# Tuning a nanobody against PurS, one swap at a time

The surface this nanobody covers on PurS, a subunit of phosphoribosylformylglycinamidine synthase from the Terrabacteria group, combines one side of a helix, a stretch of β-strand and the neighboring loops. The structures and binding effects described here all come from computation, not experiment, and may be mistaken.

Target sequence: MYYKATIRVTLRPSVLDPAGVAVRSGLQQLGYTGVSNVRIGKYIELELEATDDAEARRQIDRLCDQMLANPVIEVYKFEIAALEAAAR

Starting nanobody: EVQLVESGGGLVQPGGSLRLSCAASGRTDGILSMGWYRQAPGKGRELVAGIKSTGRPTGYADSVKGRFTISRDNAKNTLYLQMNSLRPEDTAVYYCAFRDFAGRFLPPEEFEYWGQGTLVTVSS

Predicted structure:
Amino acid sequence: MYYKATIRVTLRPSVLDPAGVAVRSGLQQLGYTGVSNVRIGKYIELELEATDDAEARRQIDRLCDQMLANPVIEVYKFEIAALEAAAR
Amino acid sequence: EVQLVESGGGLVQPGGSLRLSCAASGRTDGILSMGWYRQAPGKGRELVAGIKSTGRPTGYADSVKGRFTISRDNAKNTLYLQMNSLRPEDTAVYYCAFRDFAGRFLPPEEFEYWGQGTLVTVSS
């Protein structure tokens, strides 16, 4: 079976996000003074083959842990959806 | 929206065993990280053991390695801590915690959902 994974990698909540700080500062200069707590991360989409949902989640977790996220400063979320057999 | 209820605590003699359970209810489908933490009187919460929703343990505190085992039952949304060879220094309130993101070495301030705690007393 094929699955689509949507993956979001962000800095840990306790880690300062310099890019987010810079973006917030720029937004304030443009007059958006009500904006706070800007956080910037990576959005990753991928497809993979797995026997079932549980195997798909294990593979995605491994990919994130080993490659897609820096284990020291980042955390990740993911969601999966089975792709319908109508992939034409 | 996730509710956690710990159970299985009690009074036990040194060298004894207990199995803690954490029943989860509510919207659990996005949960990726789970763990057991403990807090002795007058101290902060410390990590005991962590596990990913996939069933892969993320680590144990040095003080419990070889004695405690974290596990989960996906079908029942239940997290377990098997505690063997208990010592008086294991006396604490034990909490389970859940979070909707994954990572290594998650400190307690990075968890969103907590149970009310279950007391474990190890005393002769």

Numbering runs sequentially along each chain, without an antibody numbering scheme. The target's helix presents R57, R58, D61 and D65, its strand runs from V75 to F78, and its loops supply R12, P13, S14, P71 and V72.

At the start, the nanobody's CDR2 meets the helix through K52, T54 and R56, while L32 in CDR1 rests against the strand. CDR3 reaches across the strand, loops and helix. Each design below makes one swap in the working design, meaning the best so far, and is compared with it.

## 1. P to A at position 107

Swapping P to A at position 107 in CDR3 leaves predicted affinity about the same. The proline only grazes target R12, and alanine makes no consistent contact. A hydrogen bond from binder E110 to target S14 also disappears, suggesting that neither it nor the proline ring matters much here. The working design keeps proline.

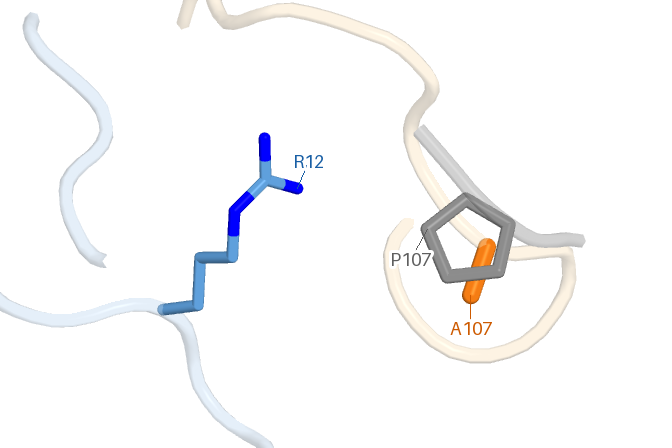
P to A at position 107 beside target R12, with the old side chain in gray, the new one in orange and target residues in blue. These views use one predicted model apiece and draw its polar contacts as dashes; some don't hold up in repeat predictions, and the text doesn't count them.

## 2. R to L at position 104

Predicted affinity decreases with R to L at position 104 in CDR3. The arginine forms a salt bridge with target D65, hydrogen-bonds to that residue's backbone and lies against P71, while its own backbone bonds to target R12. Leucine is shorter and uncharged, so it cannot replace the side chain's polar interactions. The variant has no reliable modelled placement on the target, and arginine stays.

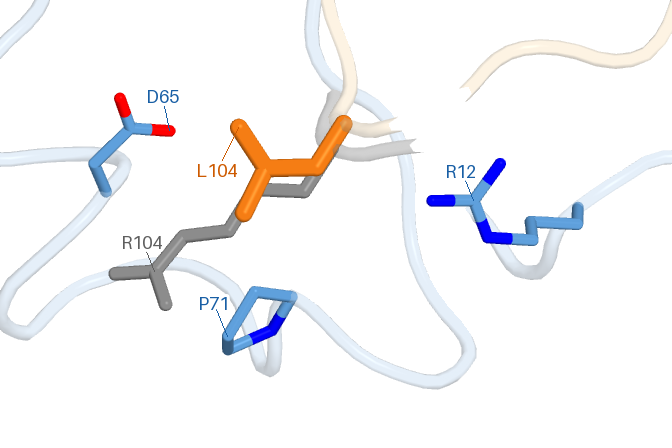
R to L at position 104, with target R12, D65 and P71.

## 3. A to R at position 102

The swap of A to R at position 102 in CDR3 gives a predicted loss. Alanine sits against target Y76, and the two share a backbone-to-backbone hydrogen bond. With arginine, the binding arrangement becomes uncertain. A long, charged side chain may be a poor match for this aromatic spot next to the positive target K77. Alanine is retained.

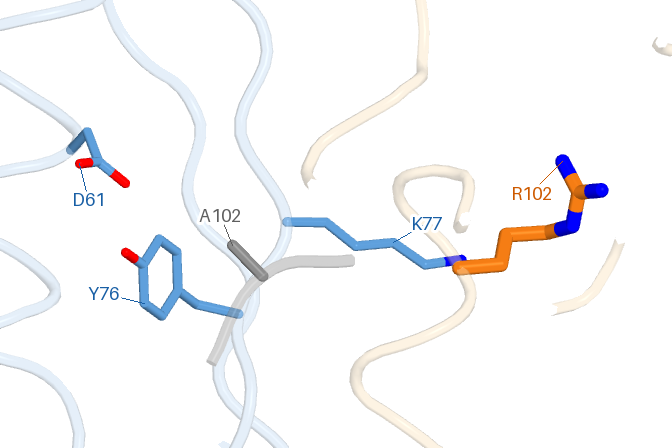
A to R at position 102, laid onto the earlier design's pose, with target D61, Y76 and K77.

## 4. E to L at position 110

With E to L at position 110 in CDR3, predicted affinity decreases. Glutamate lies along target R12 and P13, forms a salt bridge with R12 and hydrogen-bonds to S14. Leucine offers a hydrophobic surface but neither polar interaction, and the modelled complex is no longer trustworthy. The missing charge is a plausible cause. Glutamate stays.

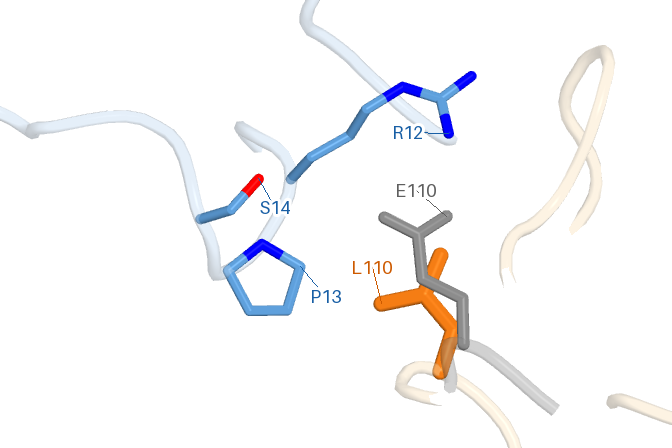
E to L at position 110, with target R12, P13 and S14.

## 5. D to E at position 100

Going from D to E at position 100 in CDR3 increases predicted affinity. Both acids form a salt bridge with target K77, but glutamate, one methylene longer, also nestles against the lysine. Next door, binder F101 gains contact with target Y76 and loses it with P13.

That extra reach may improve the fit along the strand. It apparently outweighs two further losses: the salt bridge from binder R56 to target D65, and the backbone hydrogen bond from binder R104 to target R12. E100 joins the working design.

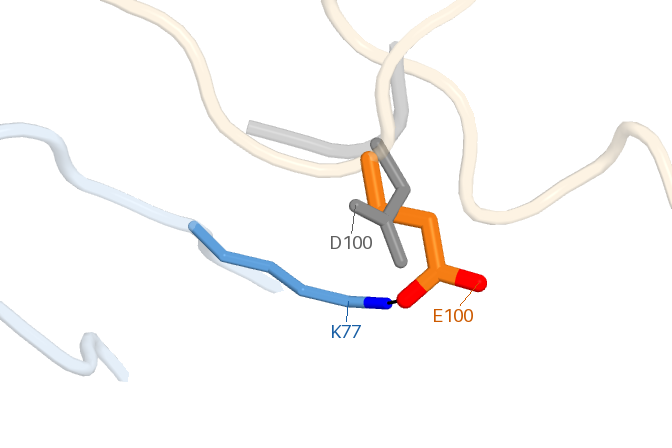
D to E at position 100, with target K77.

## 6. R to K at position 104

R to K at position 104 brings a large predicted loss. In the working design, arginine touches target D65 and P71, engaging D65 through both a salt bridge and a hydrogen bond to its backbone. Lysine keeps the charge, yet yields no dependable binding arrangement. Charge alone therefore seems insufficient: arginine's flat guanidinium group reaches farther and can donate hydrogen bonds in more directions. The swap is dropped.

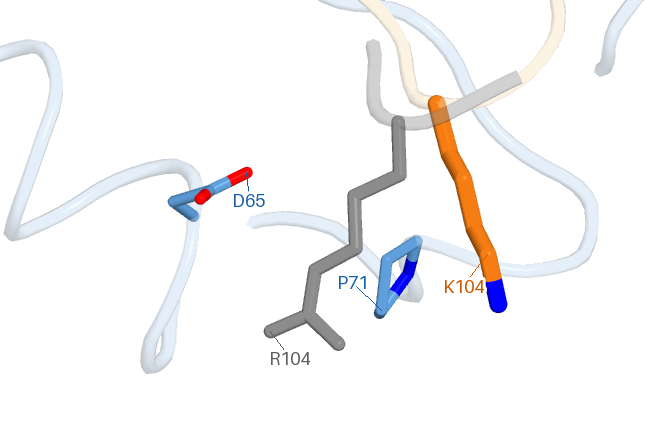
R to K at position 104, with target D65 and P71.

## 7. E to N at position 110

Predicted affinity decreases sharply for E to N at position 110. Asparagine can hydrogen-bond, but it is shorter than glutamate and cannot form the salt bridge with target R12. Where the nanobody would sit becomes unclear. Taken with the leucine result, this suggests that the site needs an acid, with polarity alone being no substitute. E110 remains.

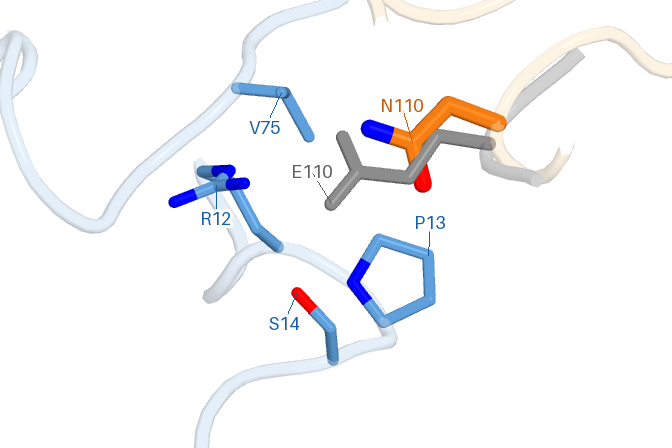
E to N at position 110, laid onto the earlier design's pose, with target R12, P13, S14 and V75.

## 8. F to N at position 101

A predicted loss follows F to N at position 101 in CDR3. The phenylalanine spreads across target V75, Y76 and K77, whereas asparagine reaches only V75. A small, polar amide probably covers this stretch of strand less well than a broad, hydrophobic ring. The working design keeps F101.

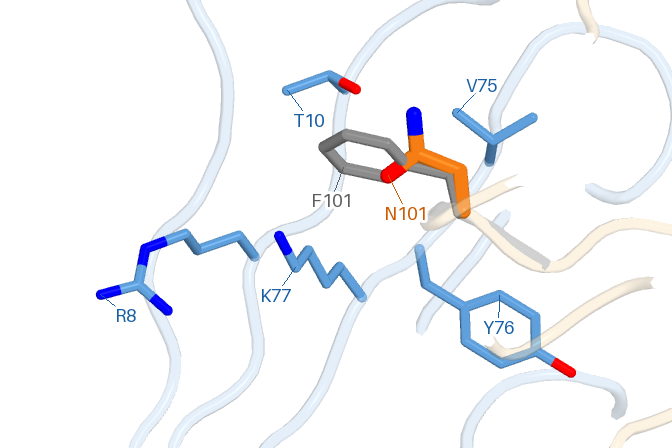
F to N at position 101, with target R8, T10, V75, Y76 and K77.

## 9. A to L at position 102

Replacing A with L at position 102 produces a predicted gain. Leucine preserves the backbone hydrogen bond and the contact with target Y76, and extends to target F78. Binder F101 also regains target P13.

There are costs. Binder L32 loses target F78, binder T54 loses target R58, and binder E100 gives up its salt bridge with target K77. Binder R99 also comes close to the like-charged target R12. Hydrophobic packing against both aromatic rings likely compensates, and the contrast with arginine suggests that length alone is not enough. L102 is carried forward alongside E100.

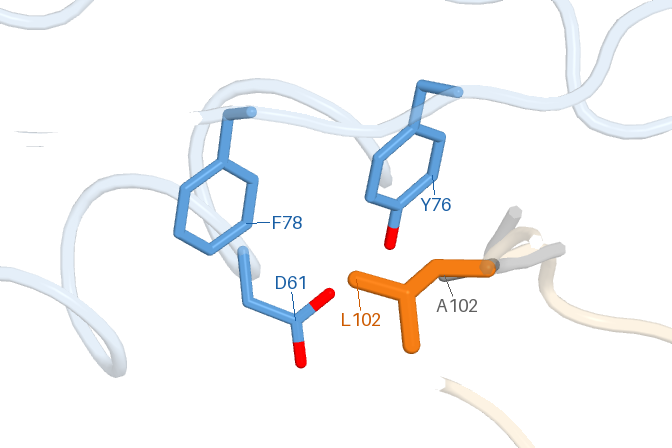
A to L at position 102, with target D61, Y76 and F78.

## 10. L to W at position 106

Predicted affinity increases with L to W at position 106 in CDR3. Neither side chain makes a lasting contact with the target, so direct contacts do not explain the result. The close approach of binder R99 to target R12 disappears, which may mean that tryptophan adjusts the loop and relieves some repulsion. W106 enters the working design.

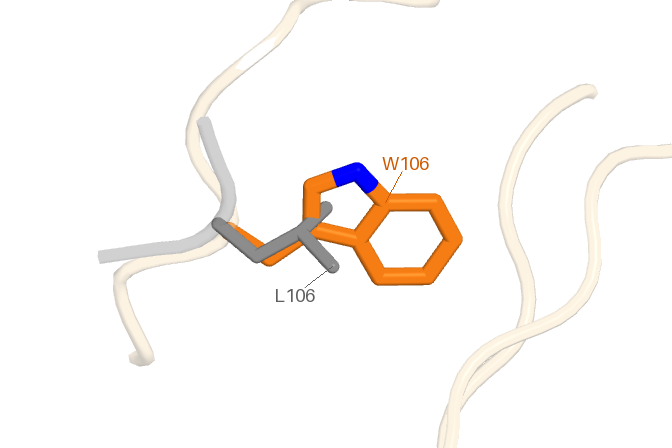
L to W at position 106, with no target residue close enough to be drawn.

## 11. R to H at position 104

For R to H at position 104, the outcome is a predicted loss. Histidine keeps the contact with target P71 but lacks arginine's salt bridge with D65. Being shorter and mostly uncharged at neutral pH, it is probably a poor partner for that acid. Arginine stays.

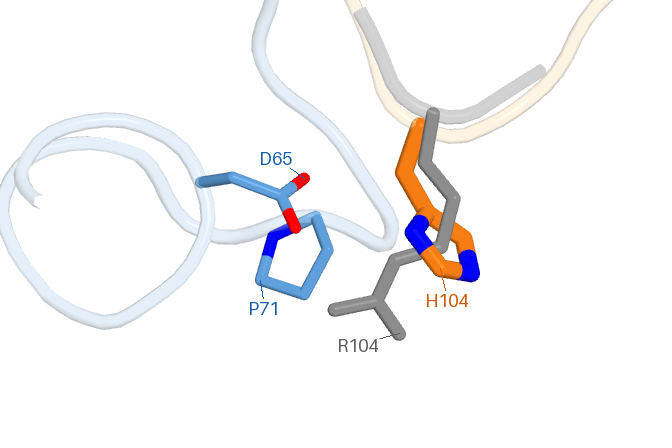
R to H at position 104, with target D65 and P71.

## 12. L to K at position 102

Swapping L to K at position 102 greatly decreases predicted affinity. Leucine lies against target Y76 and F78, while the lysine variant cannot be placed with any certainty. As with arginine, the likely problem is a positive charge at a site better suited to a nonpolar group. L102 is kept.

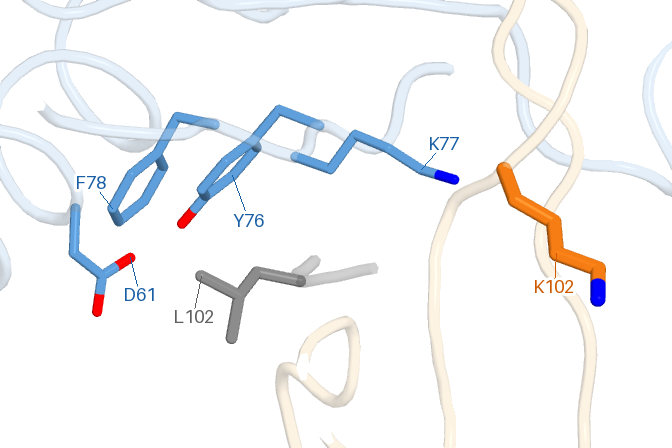
L to K at position 102, laid onto the earlier design's pose, with target D61, Y76, K77 and F78.

## 13. E to R at position 110

A large predicted loss comes with E to R at position 110. Glutamate still touches target R12 and P13 and pairs with the charge of R12. Reversing the charge would turn attraction into repulsion, and no convincing complex emerges. All three replacements here remove the acid, which probably explains their shared direction. Glutamate is retained.

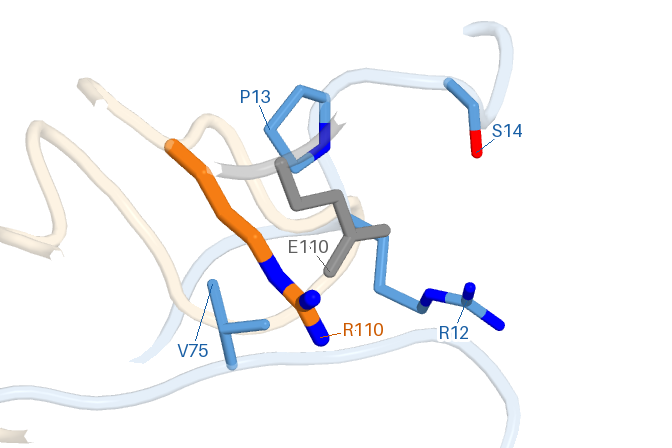
E to R at position 110, laid onto the earlier design's pose, with target R12, P13, S14 and V75.

## 14. R to F at position 104

With R to F at position 104, predicted affinity decreases steeply. An aromatic ring could in principle cover target P71 as arginine does, but it offers no charge to D65. The nanobody's modelled position is unreliable, and the swap is set aside.

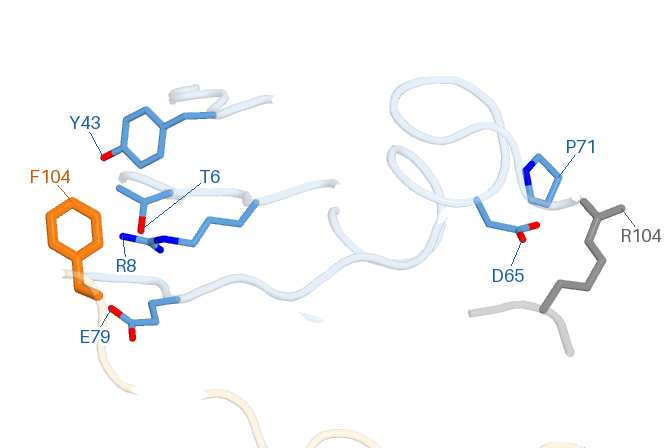
R to F at position 104, with target T6, R8, Y43, D65, P71 and E79.

## 15. G to Y at position 103

G to Y at position 103 in CDR3 leads to a large predicted loss. Glycine just brushes target V75 and Y76, and with tyrosine the binding arrangement is unresolved. The ring may not fit so close to the strand, or the loop may need backbone angles that glycine adopts most easily. One swap cannot separate these explanations. Glycine stays.

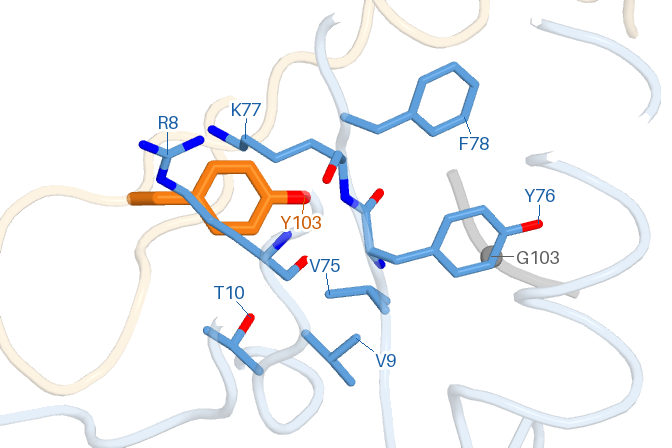
G to Y at position 103, laid onto the earlier design's pose, with target R8, V9, T10, V75, Y76, K77 and F78.

## 16. L to Y at position 32

Predicted affinity decreases substantially for L to Y at position 32 in CDR1. Leucine rests against target K77, while tyrosine finds no stable partner on the target. Binder I31 picks up target F78, apparently without making up the difference. The larger, more rigid side chain may fit poorly beside the strand, and L32 remains.

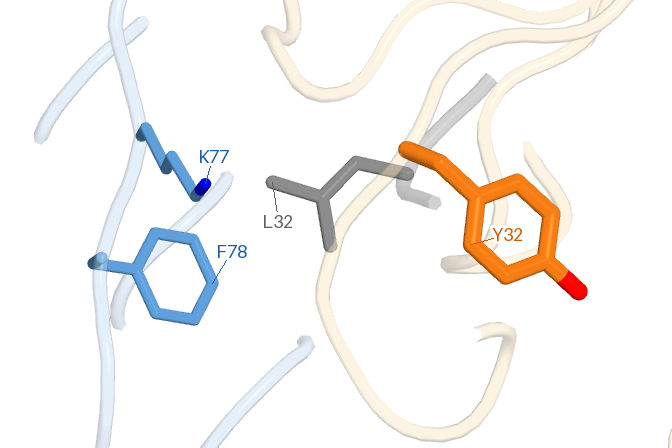
L to Y at position 32, with target K77 and F78.

## 17. R to V at position 104

The swap of R to V at position 104 gives a large predicted loss. Short, branched valine cannot reproduce arginine's salt bridge with target D65 and has less reach toward P71. No credible placement is found. Like the other replacements here, it presumably lacks the necessary combination of length, charge and hydrogen bonding, so R104 stays.

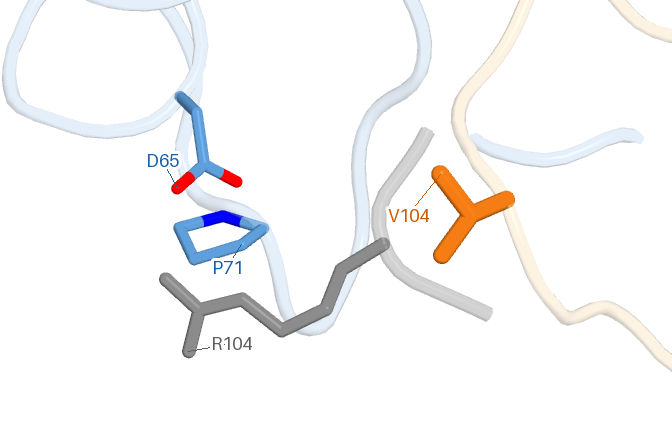
R to V at position 104, laid onto the earlier design's pose, with target D65 and P71.

## The resulting nanobody

The best design overall is design 10, which carries E100, L102 and W106. Its predicted affinity is far higher than that of the starting nanobody, although confidence in the modelled interface is only moderate.

Final sequence: EVQLVESGGGLVQPGGSLRLSCAASGRTDGILSMGWYRQAPGKGRELVAGIKSTGRPTGYADSVKGRFTISRDNAKNTLYLQMNSLRPEDTAVYYCAFREFLGRFWPPEEFEYWGQGTLVTVSS

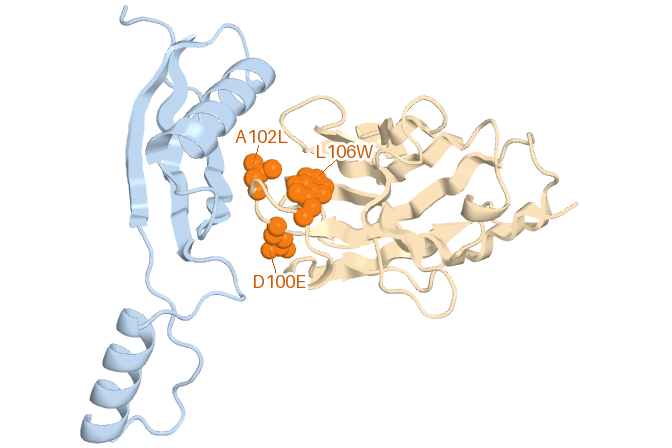
The whole final complex, with the target in pale blue, the binder in pale orange and the side chains that differ from the start as orange spheres.

## What this target wants from a binder

The predictions favor a hydrophobic center flanked by matched charges. At the center, binder F101 covers target P13, V75 and K77. Binder L102 meets target Y76 and F78 while keeping its backbone hydrogen bond to Y76. On the flanks, the preferred residues are arginine at binder position 104, facing target D65 and P71, and glutamate at 110, facing target R12 and P13.

Glycine at binder position 103 and leucine at 32 are each favored over tyrosine. Glutamate at 100 and tryptophan at 106 bring predicted gains, though neither holds a steady target contact in the final model. Binder K52 pairs with target D61, binder T54 meets R57 and D61, and binder F105 lies against R12, P71 and V72, but these three positions are untested.

The predictions argue against a small polar residue at binder position 101, a positive charge at 102, bulky aromatics at 32 or 103, and removing the acid at 110. They also argue against replacing R104, even with lysine.